# Binding the strand edge and helical face of CoiA

A tryptophan near the end of a β-strand marks this site on CoiA, a competence protein from Gammaproteobacteria.

Target sequence: MAFICIKNDEKIYSFIYSLKDWIALKEDKASSFNMACCGNQAILKTSKLGTQFFAHKAKPKDSNCSTGGETAEHMHIKYLVMKELDRNGWNVEVEKRGVTPSGEEWIADIYVEKGKAKIAIEVQWSPQTFIETKRRQEKYAQSGVRCKVCVVA

Starting minibinder, 69 residues: QLEVTVEEERTKNGTVFIQLTFSKKGSPKPIIIRIHFPGVDDDSGDEVDELFSILIRILRNAFSRAFSR

The predicted pose of the binder on its target:
């Protein structure tokens, strides 16, 4: 399952399409749709949650493609994040690789840019997997990072 | 109620991670978003505030619908 495919040699993203345009794209029999990971034929799907995504049309014996492991809810949260940031003028990239100025390599599930802001976002769907949750929250204000902690009814 | 906590982590290489944890009382499964800034010191405060506001809005709606009884 993927948010990117290759349509007629051009990369397209599932989250940029309105429902109407996504349906029209599903009906486009003149174009080729291929998975970015392997080049095999892709089909366009919409999950029960409303996630628009690309899947392999047939299950190839190709060992290089992951076809599972992510829950529908996890994928849907990532989809909503990308969709809303795109709609709010952020440039969105999926599974972006990069290197910091200090030479640290990174891979971002979601990478977004607007103005000078360059931000990688990871969505984790699990009980407390980050051991250092005890960090002082006040440090964000002193470090020049703007953050807000709120309880929402 | 939806509760949001914000934490910061700095790696040895100077990368800053901000972790947002979204949890609802009575729900065992939080939503965790980690944000890191792959650039060096960048004064992007307004854009970062906008991003957090958008994320909180999205996750409030998703968490209310998907995990409400």
């Amino acid at each position: 399952m993927a948010f990117i495919c290759i349509k007629n040699d051009e990369k397209i993203y599932s989250f940029i399409y309105s429902l109407k345009d996504w349906i029209a794209l599903k009906e486009d029999k003149a174009s080729s749709f291929n998975m970015a990971c392997c080049g095999n034929q892709a089909i366009l799907k919409t999950s029960k949650l409303g996630t628009q995504f690309f899947a392999h049309k047939a299950k190839p014996k190709d060992s290089n493609c992951s076809t599972g492991g992510e829950t529908a809810e996890h994928m849907h949260i990532k989809y909503l994040v990308m969709k809303e940031l795109d709609r709010n003028g952020w440039n969105v990239e999926v599974e972006k690789r990069g290197v910091t100025p200090s030479g640290e390599e990174w891979i971002a599930d979601i990478y977004v840019e607007k103005g000078k802001a360059k931000i990688a976002i990871e969505v984790q769907w699990s009980p407390q997997t980050f051991i250092e949750t005890k960090r002082r929250q006040e440090k964000y204000a002193q470090s020049g990072v703007r953050c807000k902690v709120c309880v929402v009814a | 109620q939806l509760e949001v906590t914000v934490e910061e982590e700095r790696t040895k290489n100077g990368t800053v991670f901000i972790q947002l944890t979204f949890s609802k009382k009575g729900s065992p499964k939080p939503i965790i978003i980690r944000i890191h800034f792959p650039g060096v010191d960048d004064d992007s405060g307004d854009e970062v505030d906008e991003l957090f506001s958008i994320l909180i809005r999205i996750l409030r709606n998703a968490f209310s619908r998907a995990f409400s009884r």

That tryptophan is target W125, and binder K29, I31 and F67 gather around it. The binder's third strand pairs with target A120, E122 and Q124, while its first strand lies along target C147 to V152. Its helix rests L51, I54, L55, I58 and L59 against a largely hydrophobic surface that includes target I77, V81, L85 and W90.

Structures and outcomes here are computed, not measured, so binding changes reflect how favorable each predicted interface looks. Each step mutates the parent, the best binder so far.

## The helix and the flanking strands

Think of the first step, R65E, as neutral for predicted binding. Neither arginine nor glutamate makes lasting contact with the target from this helix position, which probably explains why the charge reversal is tolerated. The parent stays.

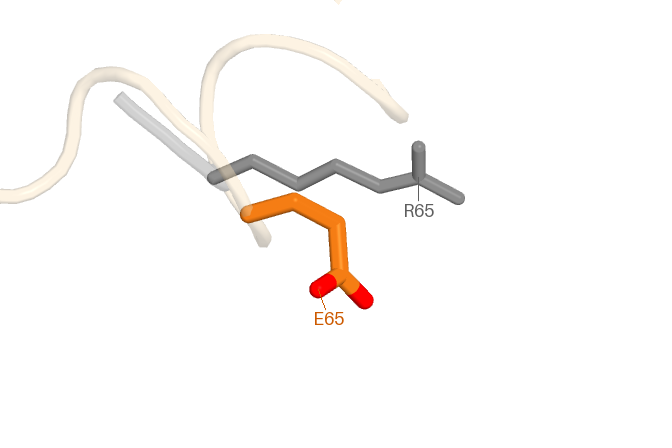
R65E, with the old side chain gray and the new one orange; target residues, blue in these close-ups, are too distant to appear here. Dashes in these pictures mark polar contacts in a single prediction; the text goes by what most predictions agree on, which may be fewer bonds.

With V6I, R10I, K29R and F67A, predicted target engagement is comparable to the parent's. Binder I6 trades packing on target C147 and V149 for a backbone hydrogen bond with target K148 and contact with C150. Binder R29 only grazes target W125, A67 loses it, and position 10 remains out of contact. Gains and losses may cancel, and nothing is kept.

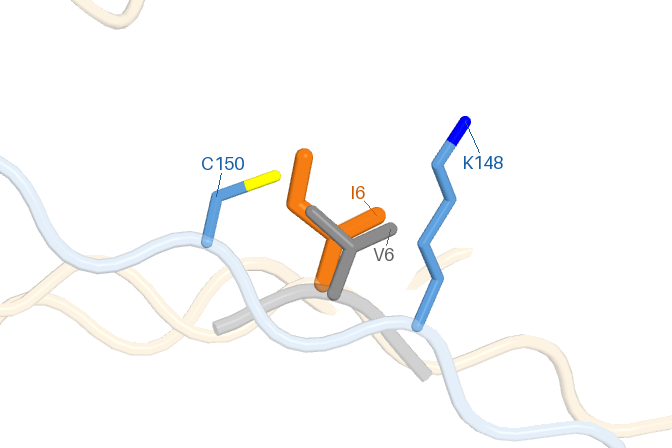
V6I beside target K148 and C150, with the old binder laid onto the new pose.

If the parent takes V6I, I33Q, E50F and A62K, it is predicted to bind far less strongly. The variant has no reliable placement, so only the old contacts offer clues. E50F removes a salt bridge to target K114, while I33Q and A62K put polar groups near hydrophobic target I121, V123 and I77. Any of these could contribute.

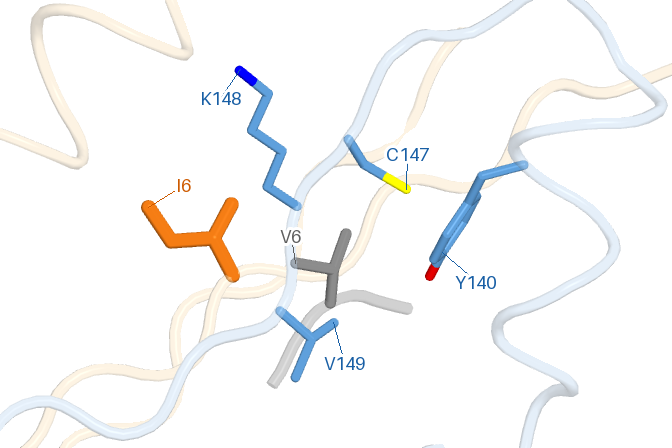
V6I laid onto the parent's pose, beside target Y140, C147, K148 and V149.

Consider P38Q, D49Y, L55Y and I58H. Predicted affinity falls far below the parent's, and the binding arrangement is again uncertain. In the parent, P38 rests on target W106, L55 on target V81, and I58 on target L80, V81 and E84. Larger or more polar side chains plausibly fit these patches poorly, though their effects cannot be separated.

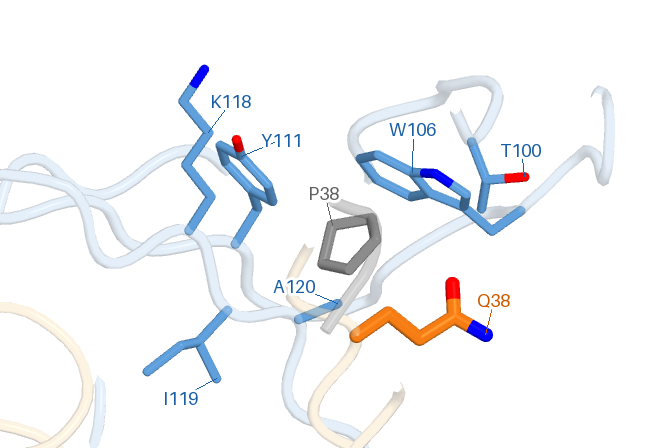
P38Q laid onto the parent's pose, near target W106, Y111, I119 and A120.

Think of V4A, E7D, E50R and L59F together as a predicted downgrade. Binder F59 reaches target V81 and C150 as well as I77, but positions 4 and 7 lose their faint contacts. Binder R50 cannot keep the salt bridge to target K114, which passes to binder E47. The binder shifts and loses backbone bonds to target E122 and Q124, a cost that may outweigh the added packing.

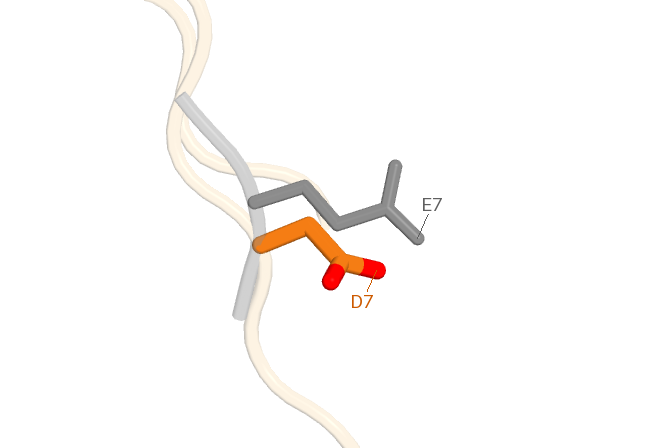
E7D, with the old binder laid onto the new pose and no target residue close enough to draw.

The effect of L2F alone is reduced predicted engagement. The leucine lies against target V152, whereas the phenylalanine finds no stable partner. The binder shifts, giving up contacts with target W106, I119 and P127. The ring seems hard to accommodate in this parent.

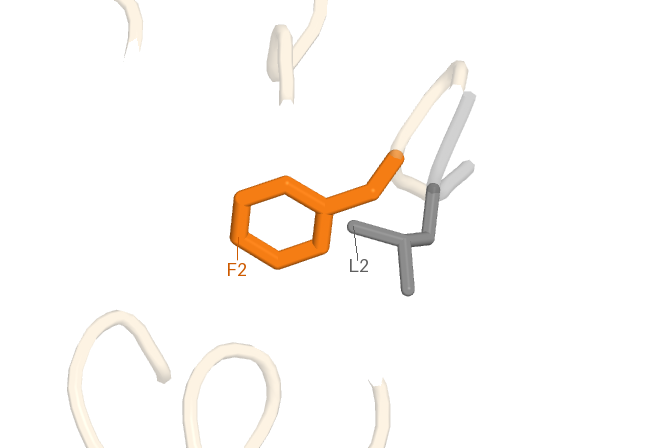
L2F, with the old binder laid onto the new pose and no target residue within drawing range.

If the binder carries D49E, it is expected to bind about as strongly as the parent. This helix position keeps its charge and stays free of lasting target contact. Binder P30 loses its packing against target P127, apparently at little cost. The mutation is not adopted.

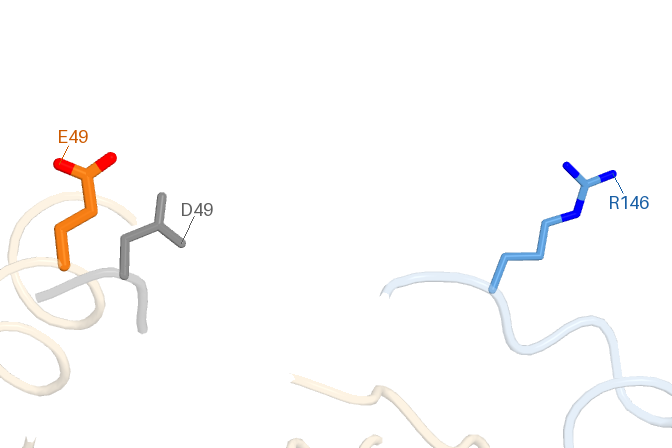
D49E, shown with target R146.

## The strand edges

Consider E7S. Relative to the parent, predicted affinity is lowered. The glutamate only brushes target K134, R135 and Y140, yet with serine that touch disappears and the binder docks differently. Attraction to the basic residues might help orient the first strand, but such faint contacts do not really explain the result.

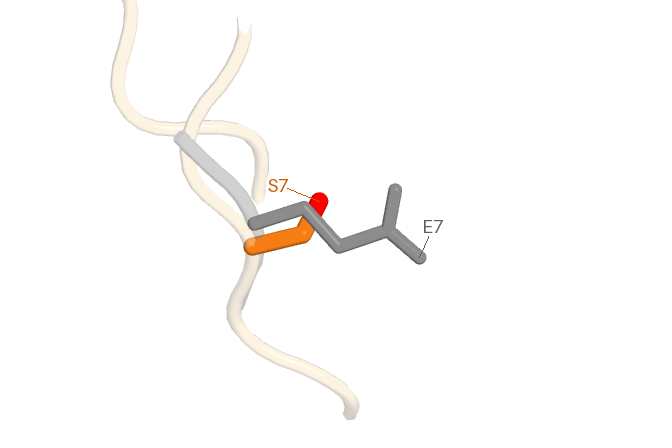
E7S, with the old binder laid onto the new pose and no target residue near enough to show.

Think of R34D as a downgrade to predicted binding. Binder R34 pairs backbone to backbone with target E122, whereas D34 pairs with target V149 in a different arrangement. An aspartate beside that glutamate would probably be repelled, which suggests how a side chain can steer a pairing made through the backbone.

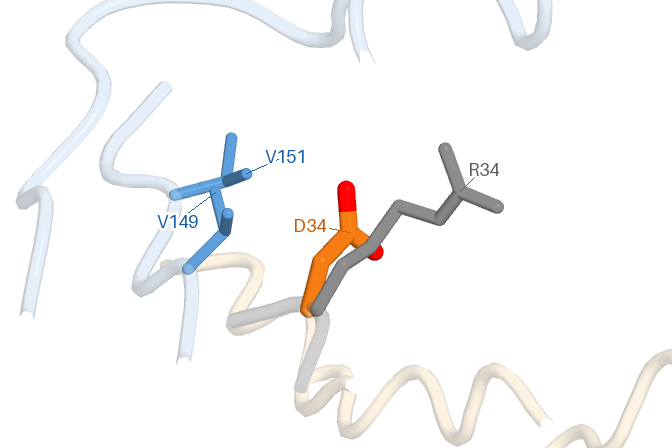
R34D beside target V149 and V151, with the old binder laid onto the new pose.

With Q1N, L2F, V6I and P30Q, predicted target engagement improves, and this variant becomes the parent. Binder N1 lets go of target V151, but F2, I6 and Q30 form backbone hydrogen bonds with target V152, K148 and S126, respectively. Q30 also hydrogen-bonds to target T133.

Proline lacks a backbone NH, so replacing it may let the third strand pair further along the target. No mutation can be credited separately, however, and L2F was unfavorable alone, so its effect may depend on its companions.

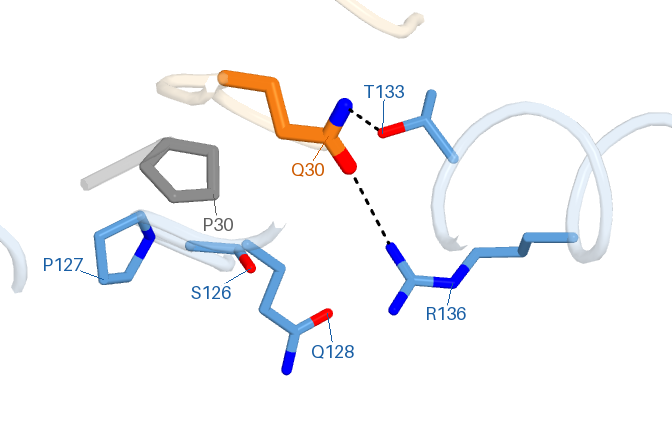
P30Q among target S126, P127, Q128, T133 and R136.

## The strand ends and the hydrophobic core

If this parent receives E7H, P28V, I56V and A66F, it is predicted to bind less strongly. Binder F66 extends beyond target W125 to target L49, E73, H76 and I77. Meanwhile H7 loses target C147, and positions 28 and 56 contribute little contact. Binder K29 leaves target W125, Q30 loses its backbone bond to target S126, and R34 its salt bridge to target E122. The extra aromatic packing apparently does not repay these losses.

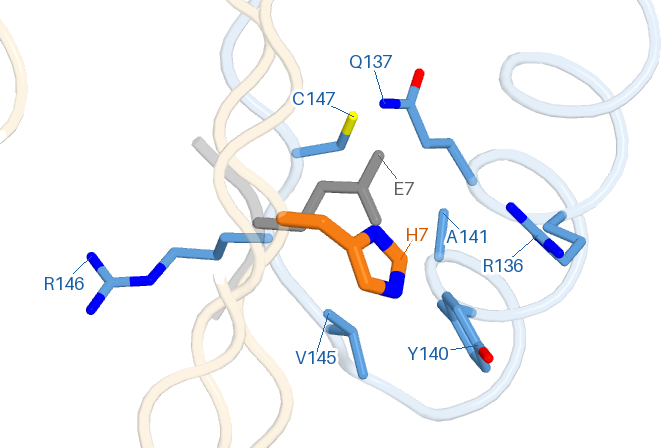
E7H with nearby target residues, including Q137, Y140 and C147.

Consider L51I, which lowers computed affinity relative to the parent. Both side chains sit against target L85, W90 and I119, but binder Q30 no longer packs against target T133, nor P38 against target A120. Isoleucine branches closer to the backbone and may seat the helix differently, so shape seems to matter here as well as hydrophobicity.

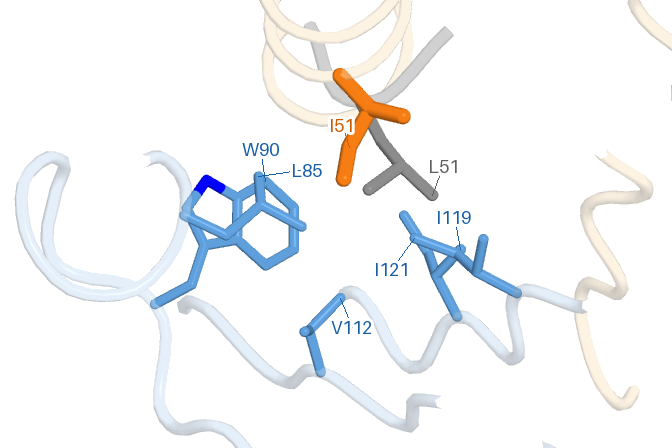
L51I among target L85, W90, V112, I119 and I121.

Think of I6Y, E7T, Q19I and I31S as a downgrade in modelled binding. Binder Y6 loses the backbone bond to target K148, T7 gives up packing on target Q137 and Y140, and I19 loses an already faint contact. Binder S31 keeps target W125 but not I77, and Q30 again parts from the backbone of target S126. Both contacting strands appear loosened, with no single cause isolated.

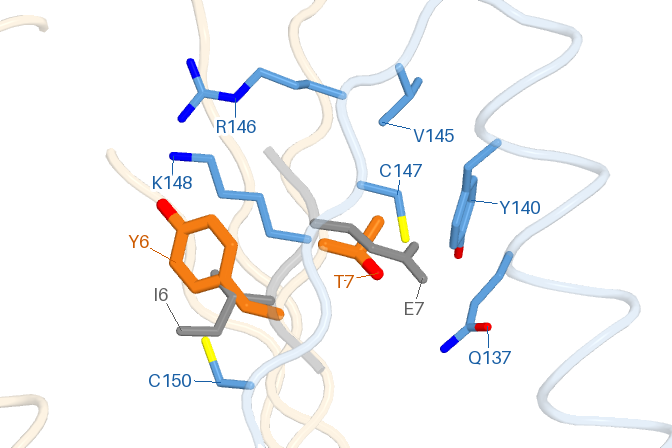
E7T and I6Y near target Q137, Y140, C147, K148 and C150.

The effect of V4I on predicted engagement is a reduction. Valine bonds to the backbone of target C150 and leans on target V152, while isoleucine bonds to target V151 instead. Binder I33 also loses target V123. The extra carbon may be enough to disturb the strand's alignment.

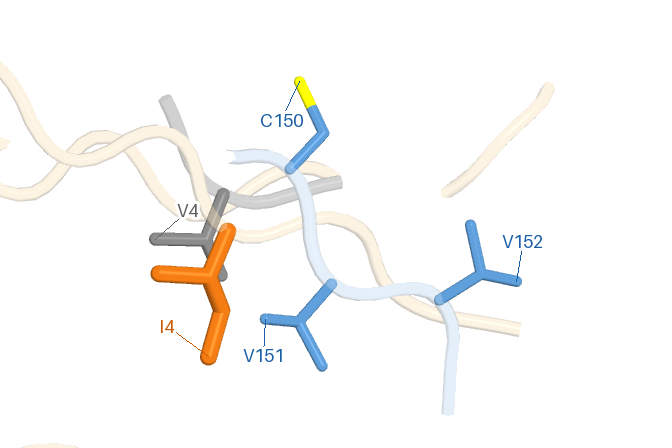
V4I beside target C150, V151 and V152.

## The third strand and the adjoining loops

If the parent is mutated by I32Y, F37I, D42Q and S44Q, it is expected to bind less strongly. Binder Y32 lies against target A153 instead of pairing with target Q124, and I37 loses the phenylalanine's contact with target I119. Binder Q44 gains a hydrogen bond to target R146, which Q42 skims. The binder shifts, and the new loop contact seems a poor substitute for the strand pairing.

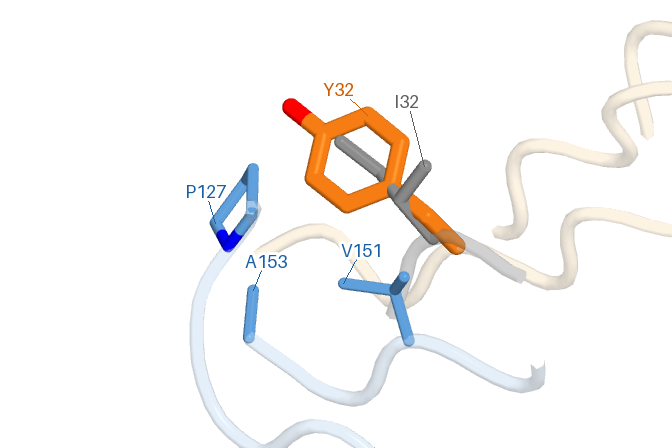
I32Y near target P127, V151 and A153, with the old binder laid onto the new pose.

Consider K29R. Predicted affinity is raised, and the mutation is carried forward. Lysine packs only against target W125, while arginine spans target W125, S126 and P127, plausibly helped by its broad, flat guanidinium group. Binder F67 gains target H76, although Q30 releases target T133. In the second step R29 hardly reached the tryptophan, so its benefit may depend on neighbors such as binder Q30 or F67.

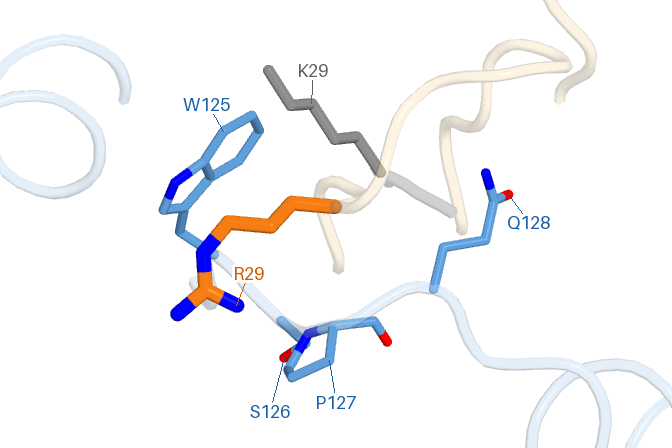
K29R beside target W125, S126, P127 and Q128.

Think of Q30E, H36D, S44D and F67A as a large predicted downgrade. The binder docks differently, with E30 pairing to target A153 rather than S126. Binder D36 loses target W106 and A120, and A67 abandons the patch formed by target L49, E73, H76, I77 and W125. A new salt bridge from binder D44 to target R146 does not appear to compensate. F67A also occurred in a neutral step, so it cannot simply be assigned the blame.

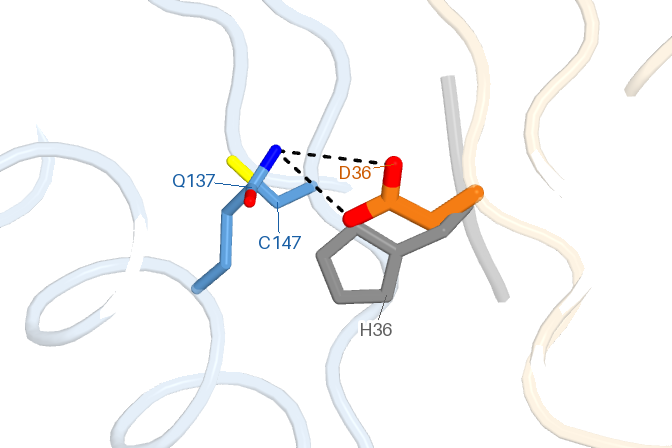
H36D near target Q137 and C147, with the old binder laid onto the new pose.

## The whole interface

The best design carries Q1N, L2F, V6I, K29R and P30Q. It is predicted to bind far better than the starting design, with a confidently modelled interface.

Final sequence: NFEVTIEEERTKNGTVFIQLTFSKKGSPRQIIIRIHFPGVDDDSGDEVDELFSILIRILRNAFSRAFSR

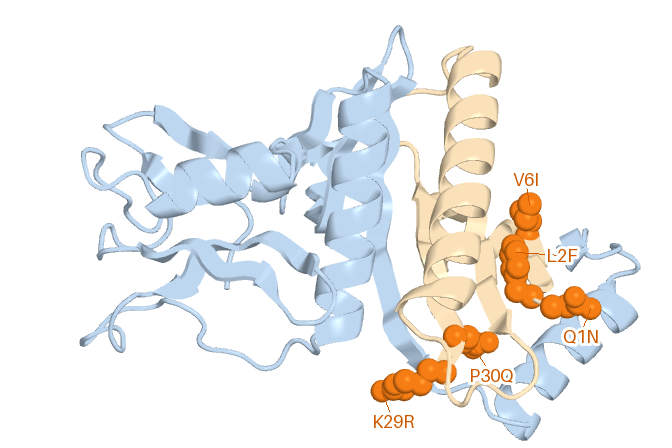
The final complex, with the target pale blue, the binder pale orange and side chains that differ from the start as orange spheres.

Above all, the predictions favor continuous strand pairing, with binder positions 30, 32, 34 and 36 bonded to target S126, Q124, E122 and A120. Arginine at 34 complements the target's glutamate, H36 and P38 cover target W106, and glutamine replaces proline at 30 as part of a favorable combination. On the first strand, valine is preferred to isoleucine at 4, and glutamate to serine at 7.

Around target W125, the favored binder offers arginine at 29 and hydrophobic I31, F63 and F67. Its helix presents leucine at 51 and aliphatic residues at 54, 55 and 58, flanked by E50 and R57 opposite target K114 and E84.

The predictions disfavor aspartate at binder position 34 and isoleucine at 51. Less certainly, since those mutations came in groups, they disfavor polar replacements on the hydrophobic face and loss of the acid at 50. Avoid gaining side-chain contacts at the expense of the third strand's backbone pairing.